# Mutating a minibinder against a high-potential iron-sulfur protein

The surface this binder covers is made mostly of loops, with a short stretch of helix beside them. It offers leucine, valine, alanine and proline for nonpolar packing, along with polar side chains and exposed backbone for hydrogen bonds. It belongs to a bacterial high-potential iron-sulfur protein, and the binder is a helical miniprotein of 66 residues. All structures and binding effects described here are computed predictions, so experiments could tell a different story.

Target sequence: MSSNTPDNSRRRLLKMAATGALLAPFAKFTSQAAYAGGHEKKLELDNPQAKALQYVHVATESTSPLYKDGSICGNCIQWKGGDAEWGQCVLFAGVVVANAGWCSAWAKG

Starting binder: SFFDFMAAFGARAPKGTLEPFLQVREHFIVRLRRELRKDDPNPKIIKLLLSQIEILTAMIEAAANS

The two are predicted to dock like this:
Amino acid sequence: MSSNTPDNSRRRLLKMAATGALLAPFAKFTSQAAYAGGHEKKLELDNPQAKALQYVHVATESTSPLYKDGSICGNCIQWKGGDAEWGQCVLFAGVVVANAGWCSAWAKG
Amino acid sequence: SFFDFMAAFGARAPKGTLEPFLQVREHFIVRLRRELRKDDPNPKIIKLLLSQIEILTAMIEAAANS
């Protein structure tokens, strides 16, 4: 019993939503602590992962050769924020990213 | 006990949290292959895609070992 492959990856009940993804069944405390109370904290541009993925708050300000016109977080497969101006992206746990933003990991949703 | 041990192994959160990063790296690899097949591949894009793949690999390894 219990030694299944981590079916818990199916807790991509999406809408838990990026905010709740950190309540991932195994790492409840760690995820919860990263999320607790400070939700809606905006991803900082100087965050090392944000820099590594060339994140910008406004997509058209990107200077990346990978940027394609029309690409925004809001139409990215990793976006979980619906119509919100700032929402969750599965790549940036514990913070929100701009709907109008972009990063190099963008993929059409 | 052995079952507790197996539960911890089977419950390794990194697999579930790694999947988006693995998919992103695969998308970079696909995009790299597409660029390499072009009649006039852009070396700046190739270099950047390789760099992004390397970064994602490091992130995946760090997450898998945490």

At the start, the binder's second helix lies against target V90, L91, S104 and A105, while its third helix covers target Q49, A52, Q54, P65 and L66. Each mutant is built on the template, meaning the best binder so far, and is compared with it.

## T17->Q

What happens when T17, in the binder's second helix, becomes glutamine?

Predicted affinity is higher, and this mutant becomes the template. Threonine has no lasting contact with the target, whereas the longer glutamine grazes target V90 and A93. The binder also shifts, bringing its A11 against target Q49, so the benefit may come from the new seating as much as from the side chain.

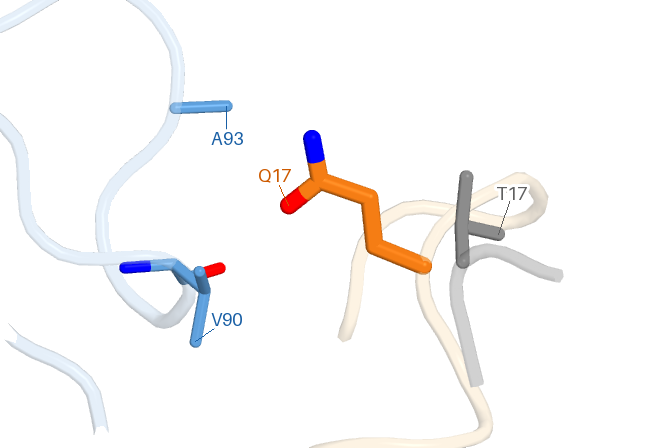
T17->Q near target V90 and A93, with the old side chain in gray, the new one in orange and target residues in blue. Each close-up shows one of several predicted models, with close polar atoms joined by dashes; the text counts only contacts that most of the models share.

## P20->N

How does asparagine fare in place of binder P20?

It scores below the template. Like proline, this second-helix asparagine rests against target V90, and it adds a hydrogen bond to that residue's backbone. The binder moves, its F28 gaining target A105 while its A11 loses target Q49. The added bond apparently does not pay for the rearrangement.

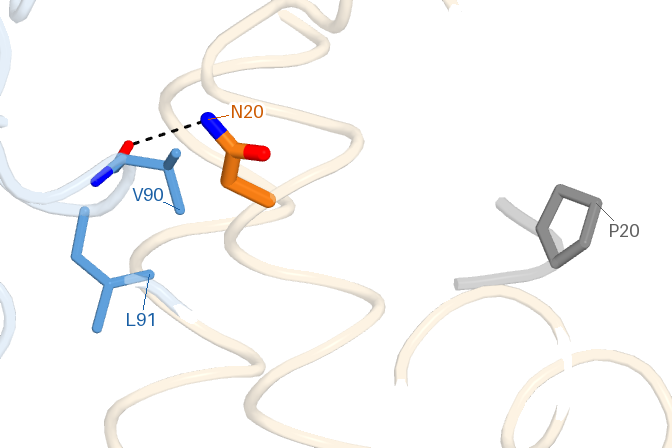
P20->N beside target V90 and L91, with the old binder overlaid on the new pose.

## P20->N and I45->V

What if P20->N is paired with I45->V in the third helix?

The pair has lower predicted affinity and is set aside. Binder N20 again bonds to the backbone of target V90, while the shorter valine only skims target P65 and L66, where isoleucine packed. In the shifted pose, binder A11 leaves target Q49 and binder F21 leaves target L91. Thinner packing is a plausible cause, though the valine's share is uncertain.

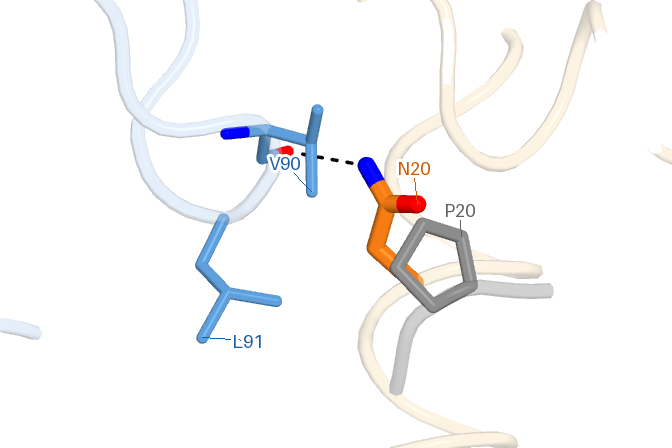
P20->N with target V90 and L91.

## A8->T

Does threonine at A8, in the binder's first helix, make a difference?

Predicted affinity is about the same, and the template keeps alanine. That alanine only brushes target A52, and threonine makes no consistent contact, so little seems to be at stake.

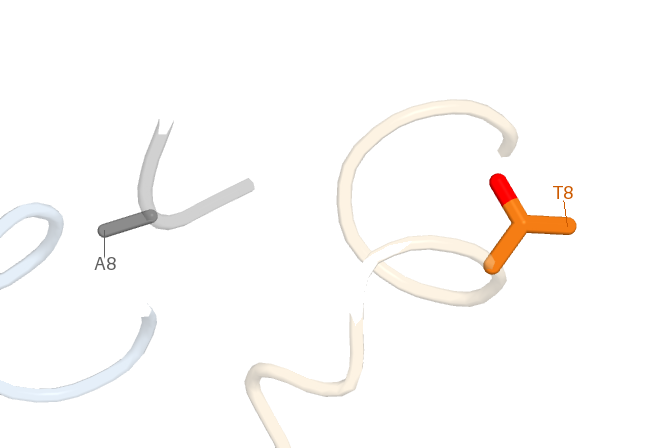
A8->T, with the old binder overlaid on the new pose and no target residue near enough to draw.

## G16->E and Q52->K

What comes of adding two charges, G16->E in a binder loop and Q52->K in the third helix?

This mutant scores below the template. Position 16 engages the target in neither form. Binder Q52 hydrogen-bonds to target S104 and the backbone of target A52. Lysine keeps the backbone bond, trades the serine bond for one to target Q54, and lies against target Q54, L66 and S104.

As the pose changes, binder H27 and F28 meet target A107 and A105 respectively, and binder R31 bonds to the backbone of target L66, but binder A11 loses target Q49. The new contacts bring no net gain, and the cost cannot be assigned to either mutation alone.

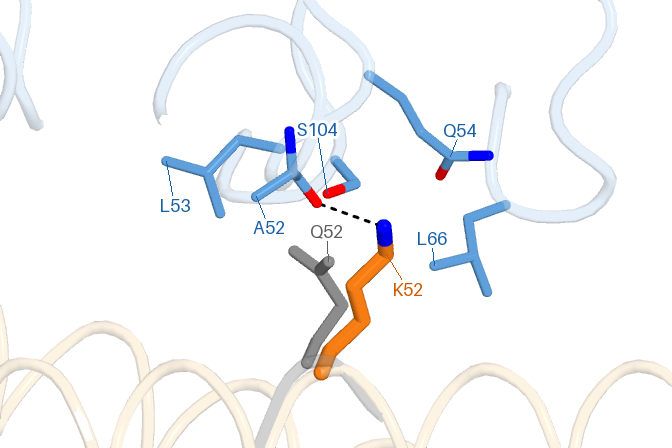
Q52->K among target A52, L53, Q54, L66 and S104, with the old binder overlaid on the new pose.

## I55->Y

How does the target's helix receive a tyrosine in place of binder I55?

Predicted affinity is lower, so isoleucine stays. From the third helix, isoleucine touches target A52, and tyrosine reaches target L53 as well. The binder resettles, with its F28 against target A105 and its L48 against target Q54. The ring may be too bulky to fit without disturbing the way the helices sit.

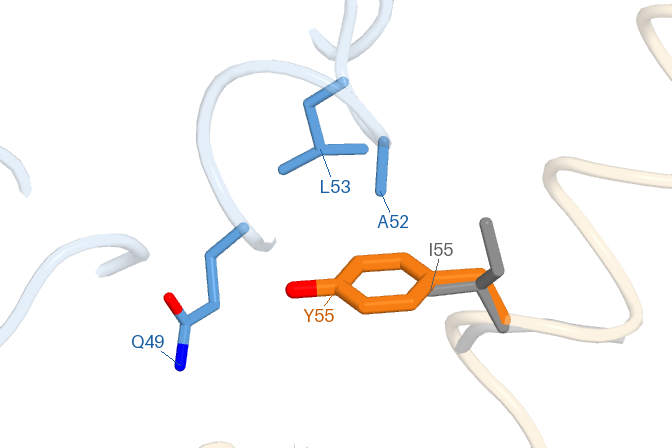
I55->Y near target Q49, A52 and L53, with the old binder overlaid on the new pose.

## D4->W

What does tryptophan do at D4 in the binder's first helix?

The mutant scores below the template. Neither residue holds a contact with the target, and although the pose moves, the contacts do not explain the result.

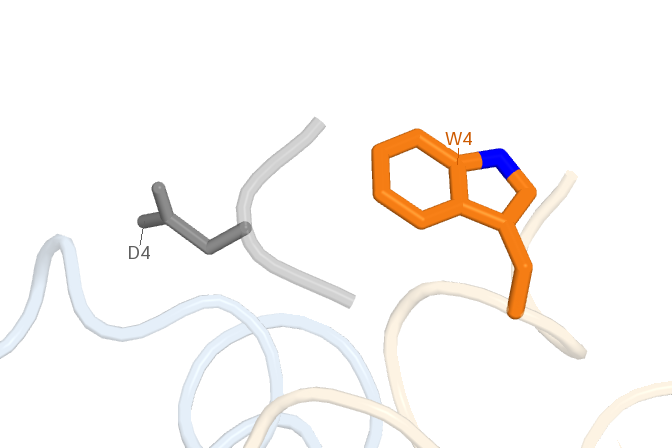
D4->W, with the old binder overlaid on the new pose and no target residue within drawing range.

## F21->Y

What is the effect of giving binder F21 a hydroxyl group?

Tyrosine gives lower predicted affinity and is not kept. Both rings pack from the second helix against target L91. Tyrosine adds hydrogen bonds to the backbone of target V90 and L91, and binder F28 picks up target A105. Burying a hydroxyl means stripping water from it, which may cost more here than the bonds return.

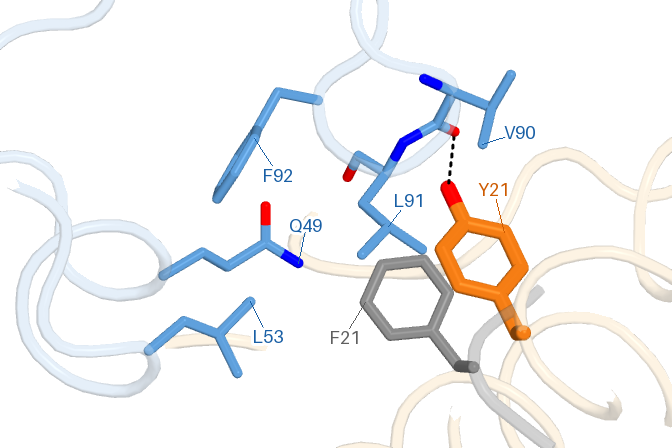
F21->Y among target Q49, L53, V90, L91 and F92.

## F5->Q

And if binder F5, in the first helix, becomes a polar glutamine?

Predicted affinity is lower than the template's. Neither side chain has a stable partner on the target, yet the binder shifts: its F28 and L48 gain target A105 and Q54 respectively, and its A11 loses target Q49. The effect is presumably indirect, perhaps through the packing of the binder's own helices.

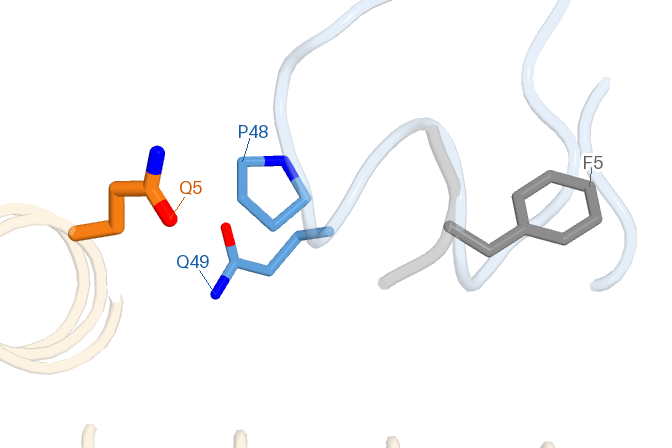
F5->Q near target P48 and Q49, with the old binder overlaid on the new pose.

## A13->N

How does the binder's loop respond to asparagine at A13?

This mutant scores below the template. Alanine lightly touches target Q49, and asparagine finds no steady partner. In the altered pose, binder A11 and I45 lose target Q49 and P65 respectively, while binder F28 gains target A105. A changed loop shape could account for such distant effects.

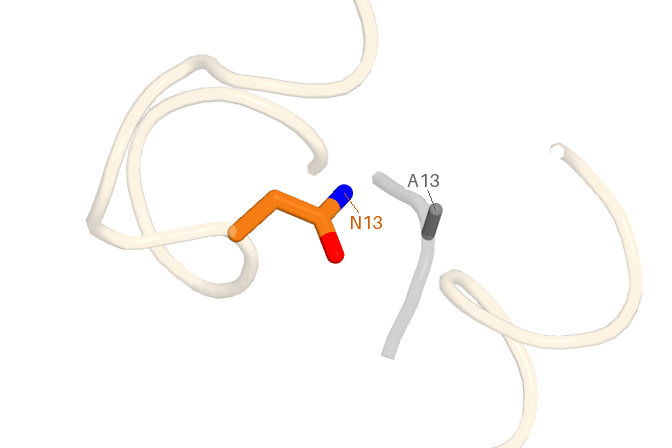
A13->N, with the old binder overlaid on the new pose and no target residue close enough to show.

## Q17->L

What if the glutamine now at binder position 17 gives way to leucine?

With leucine, predicted affinity is lower, and glutamine stays. The light touch on target V90 and A93 disappears, and the pose shifts so that binder A11 leaves target Q49. Threonine lacks these contacts too, which suggests that glutamine's reach and polar tip help position the binder.

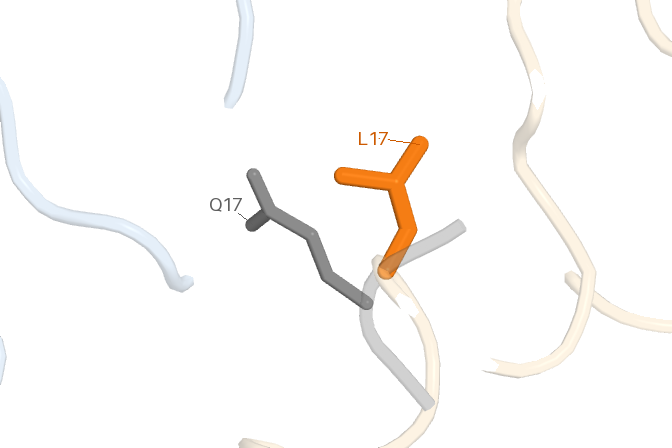
Q17->L, with the old binder overlaid on the new pose and no target residue near enough to draw.

## L48->M

How does methionine compare with L48 in the binder's third helix?

It scores above the template and is carried forward alongside Q17. Leucine lies against target P65 and L66. Methionine keeps both and adds target Q54, while binder Q52 now packs against its hydrogen-bond partner, target S104. A longer, unbranched nonpolar chain probably follows this surface more closely.

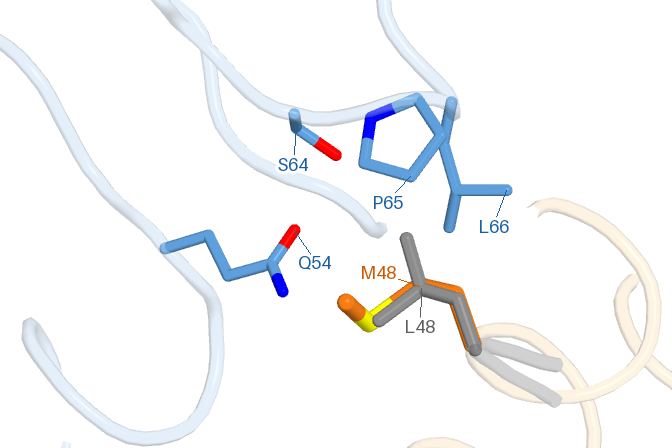
L48->M with target Q54, S64, P65 and L66.

## R12->S

What follows from shortening binder R12 to serine?

Predicted affinity is essentially unchanged, and the template retains arginine. The backbone of this loop residue hydrogen-bonds to target Q49, which serine merely grazes. The binder also shifts so that its F5 meets target P48. The changes may offset each other, or the bond may matter little.

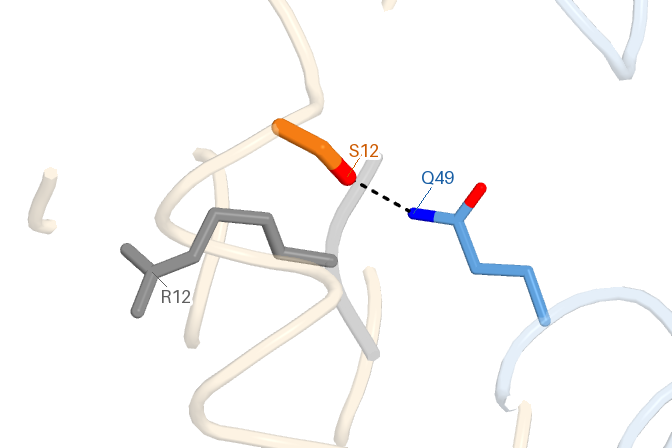
R12->S beside target Q49.

## Q52->E

What happens when binder Q52 becomes glutamate, similar in shape but negatively charged?

Predicted affinity is far lower, so glutamine remains. Glutamate keeps a hydrogen bond to target S104 and adds one to target Q54, but loses both the packing on that serine and the bond to the backbone of target A52. Glutamine's amide can donate a hydrogen to a backbone carbonyl, which a carboxylate cannot. That difference, with the cost of partly burying a charge, likely explains the large drop.

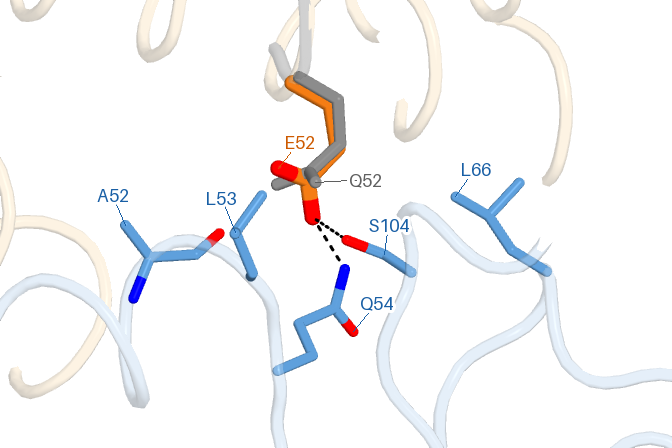
Q52->E among target A52, L53, Q54, L66 and S104.

## P14->V and M48->Q

How does the binder do with P14->V in its loop and M48->Q in its third helix?

Together they score below the template. Position 14 has no regular target contact before or after, and glutamine covers target Q54, P65 and L66 as methionine does. The pose moves, and binder R12 loses its backbone bond to target Q49. Either a looser loop or a polar amide on a largely nonpolar patch could be responsible.

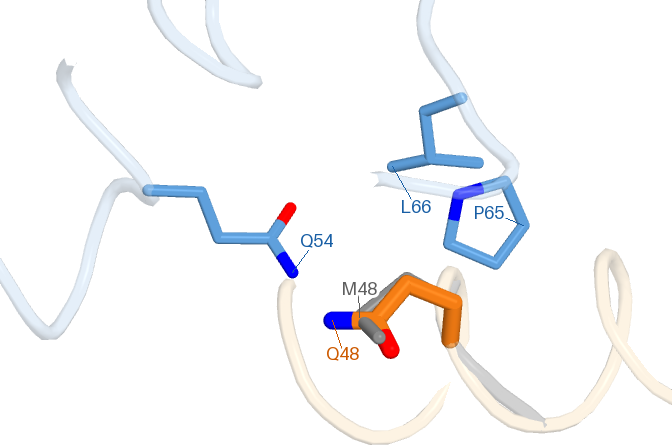
M48->Q with target Q54, P65 and L66.

## F28->I

What does swapping binder F28 for isoleucine do?

The mutant scores far below the template. Phenylalanine, in the second helix, rests on target S104. With isoleucine, the binder cannot be placed reliably, so its new contacts are unknown. The broad, flat ring may provide support that a shorter, branched side chain cannot.

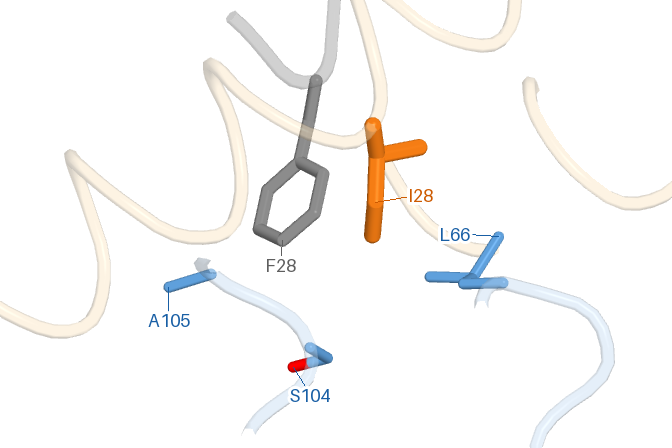
F28->I near target L66, S104 and A105, with the mutant overlaid on the earlier design's pose.

## P20->N and I55->V

What if P20->N in the second helix comes with I55->V in the third?

Predicted affinity is higher, and both mutations enter the template. Binder N20 still packs against target V90, without the backbone bond seen earlier, and binder V55 keeps isoleucine's contact with target A52. Binder M59 gains target L53, although binder R12 loses its bond to target Q49 and binder R31 comes near the like charge of target K68.

The smaller valine may let the third helix settle closer. However, valine is never tested alone, and asparagine's lower results come from a template without M48, so the credit belongs to the pair.

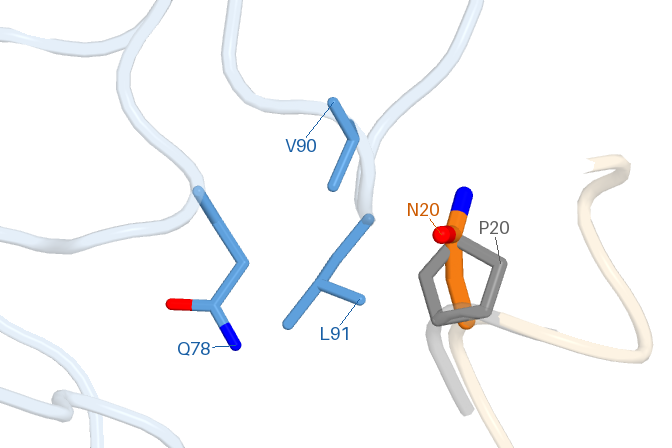
P20->N with target Q78, V90 and L91.

## The design with T17->Q, P20->N, L48->M and I55->V

This last mutant is the best design overall. Its predicted affinity is far higher than that of the starting binder, and its interface is modelled with confidence.

Final binder: SFFDFMAAFGARAPKGQLENFLQVREHFIVRLRRELRKDDPNPKIIKMLLSQIEVLTAMIEAAANS

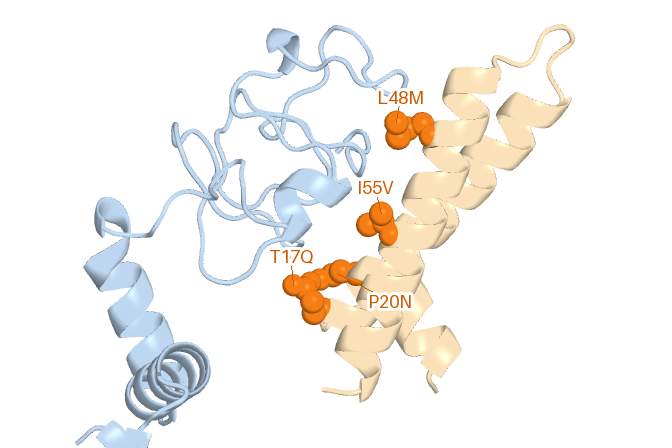
The whole final complex, with the target in pale blue, the binder in pale orange and side chains that differ from the start as orange spheres.

What, then, does this target want from a binder?

The predictions favor two helices that present mostly nonpolar side chains around a neutral hydrogen-bonding one. On the binder's second helix, F21 and V24 cover target L91, and F28 covers target S104 and A105. Phenylalanine is preferred over tyrosine at 21 and strongly over isoleucine at 28. At the edge, glutamine does best of the residues tried at 17, while asparagine at 20 is favored only in the design that also has M48 and V55.

On the third helix, binder Q52 bridges target S104 and the backbone of target A52. Around it, the predictions favor a flexible methionine at 48 against target Q54, P65 and L66, and a compact aliphatic residue at 55 against target A52. Binder L49 and M59 complete the packing on target L66 and L53, though they, like binder V24, are never varied.

The predictions argue most strongly against an acid at binder position 52 or the loss of the ring at 28. They also disfavor tyrosine at 55, and mutations with little direct contact, such as D4->W, F5->Q and A13->N, can still carry a cost. Extra hydrogen bonds are a poor guide on their own, since several mutants gain one and still have lower predicted affinity.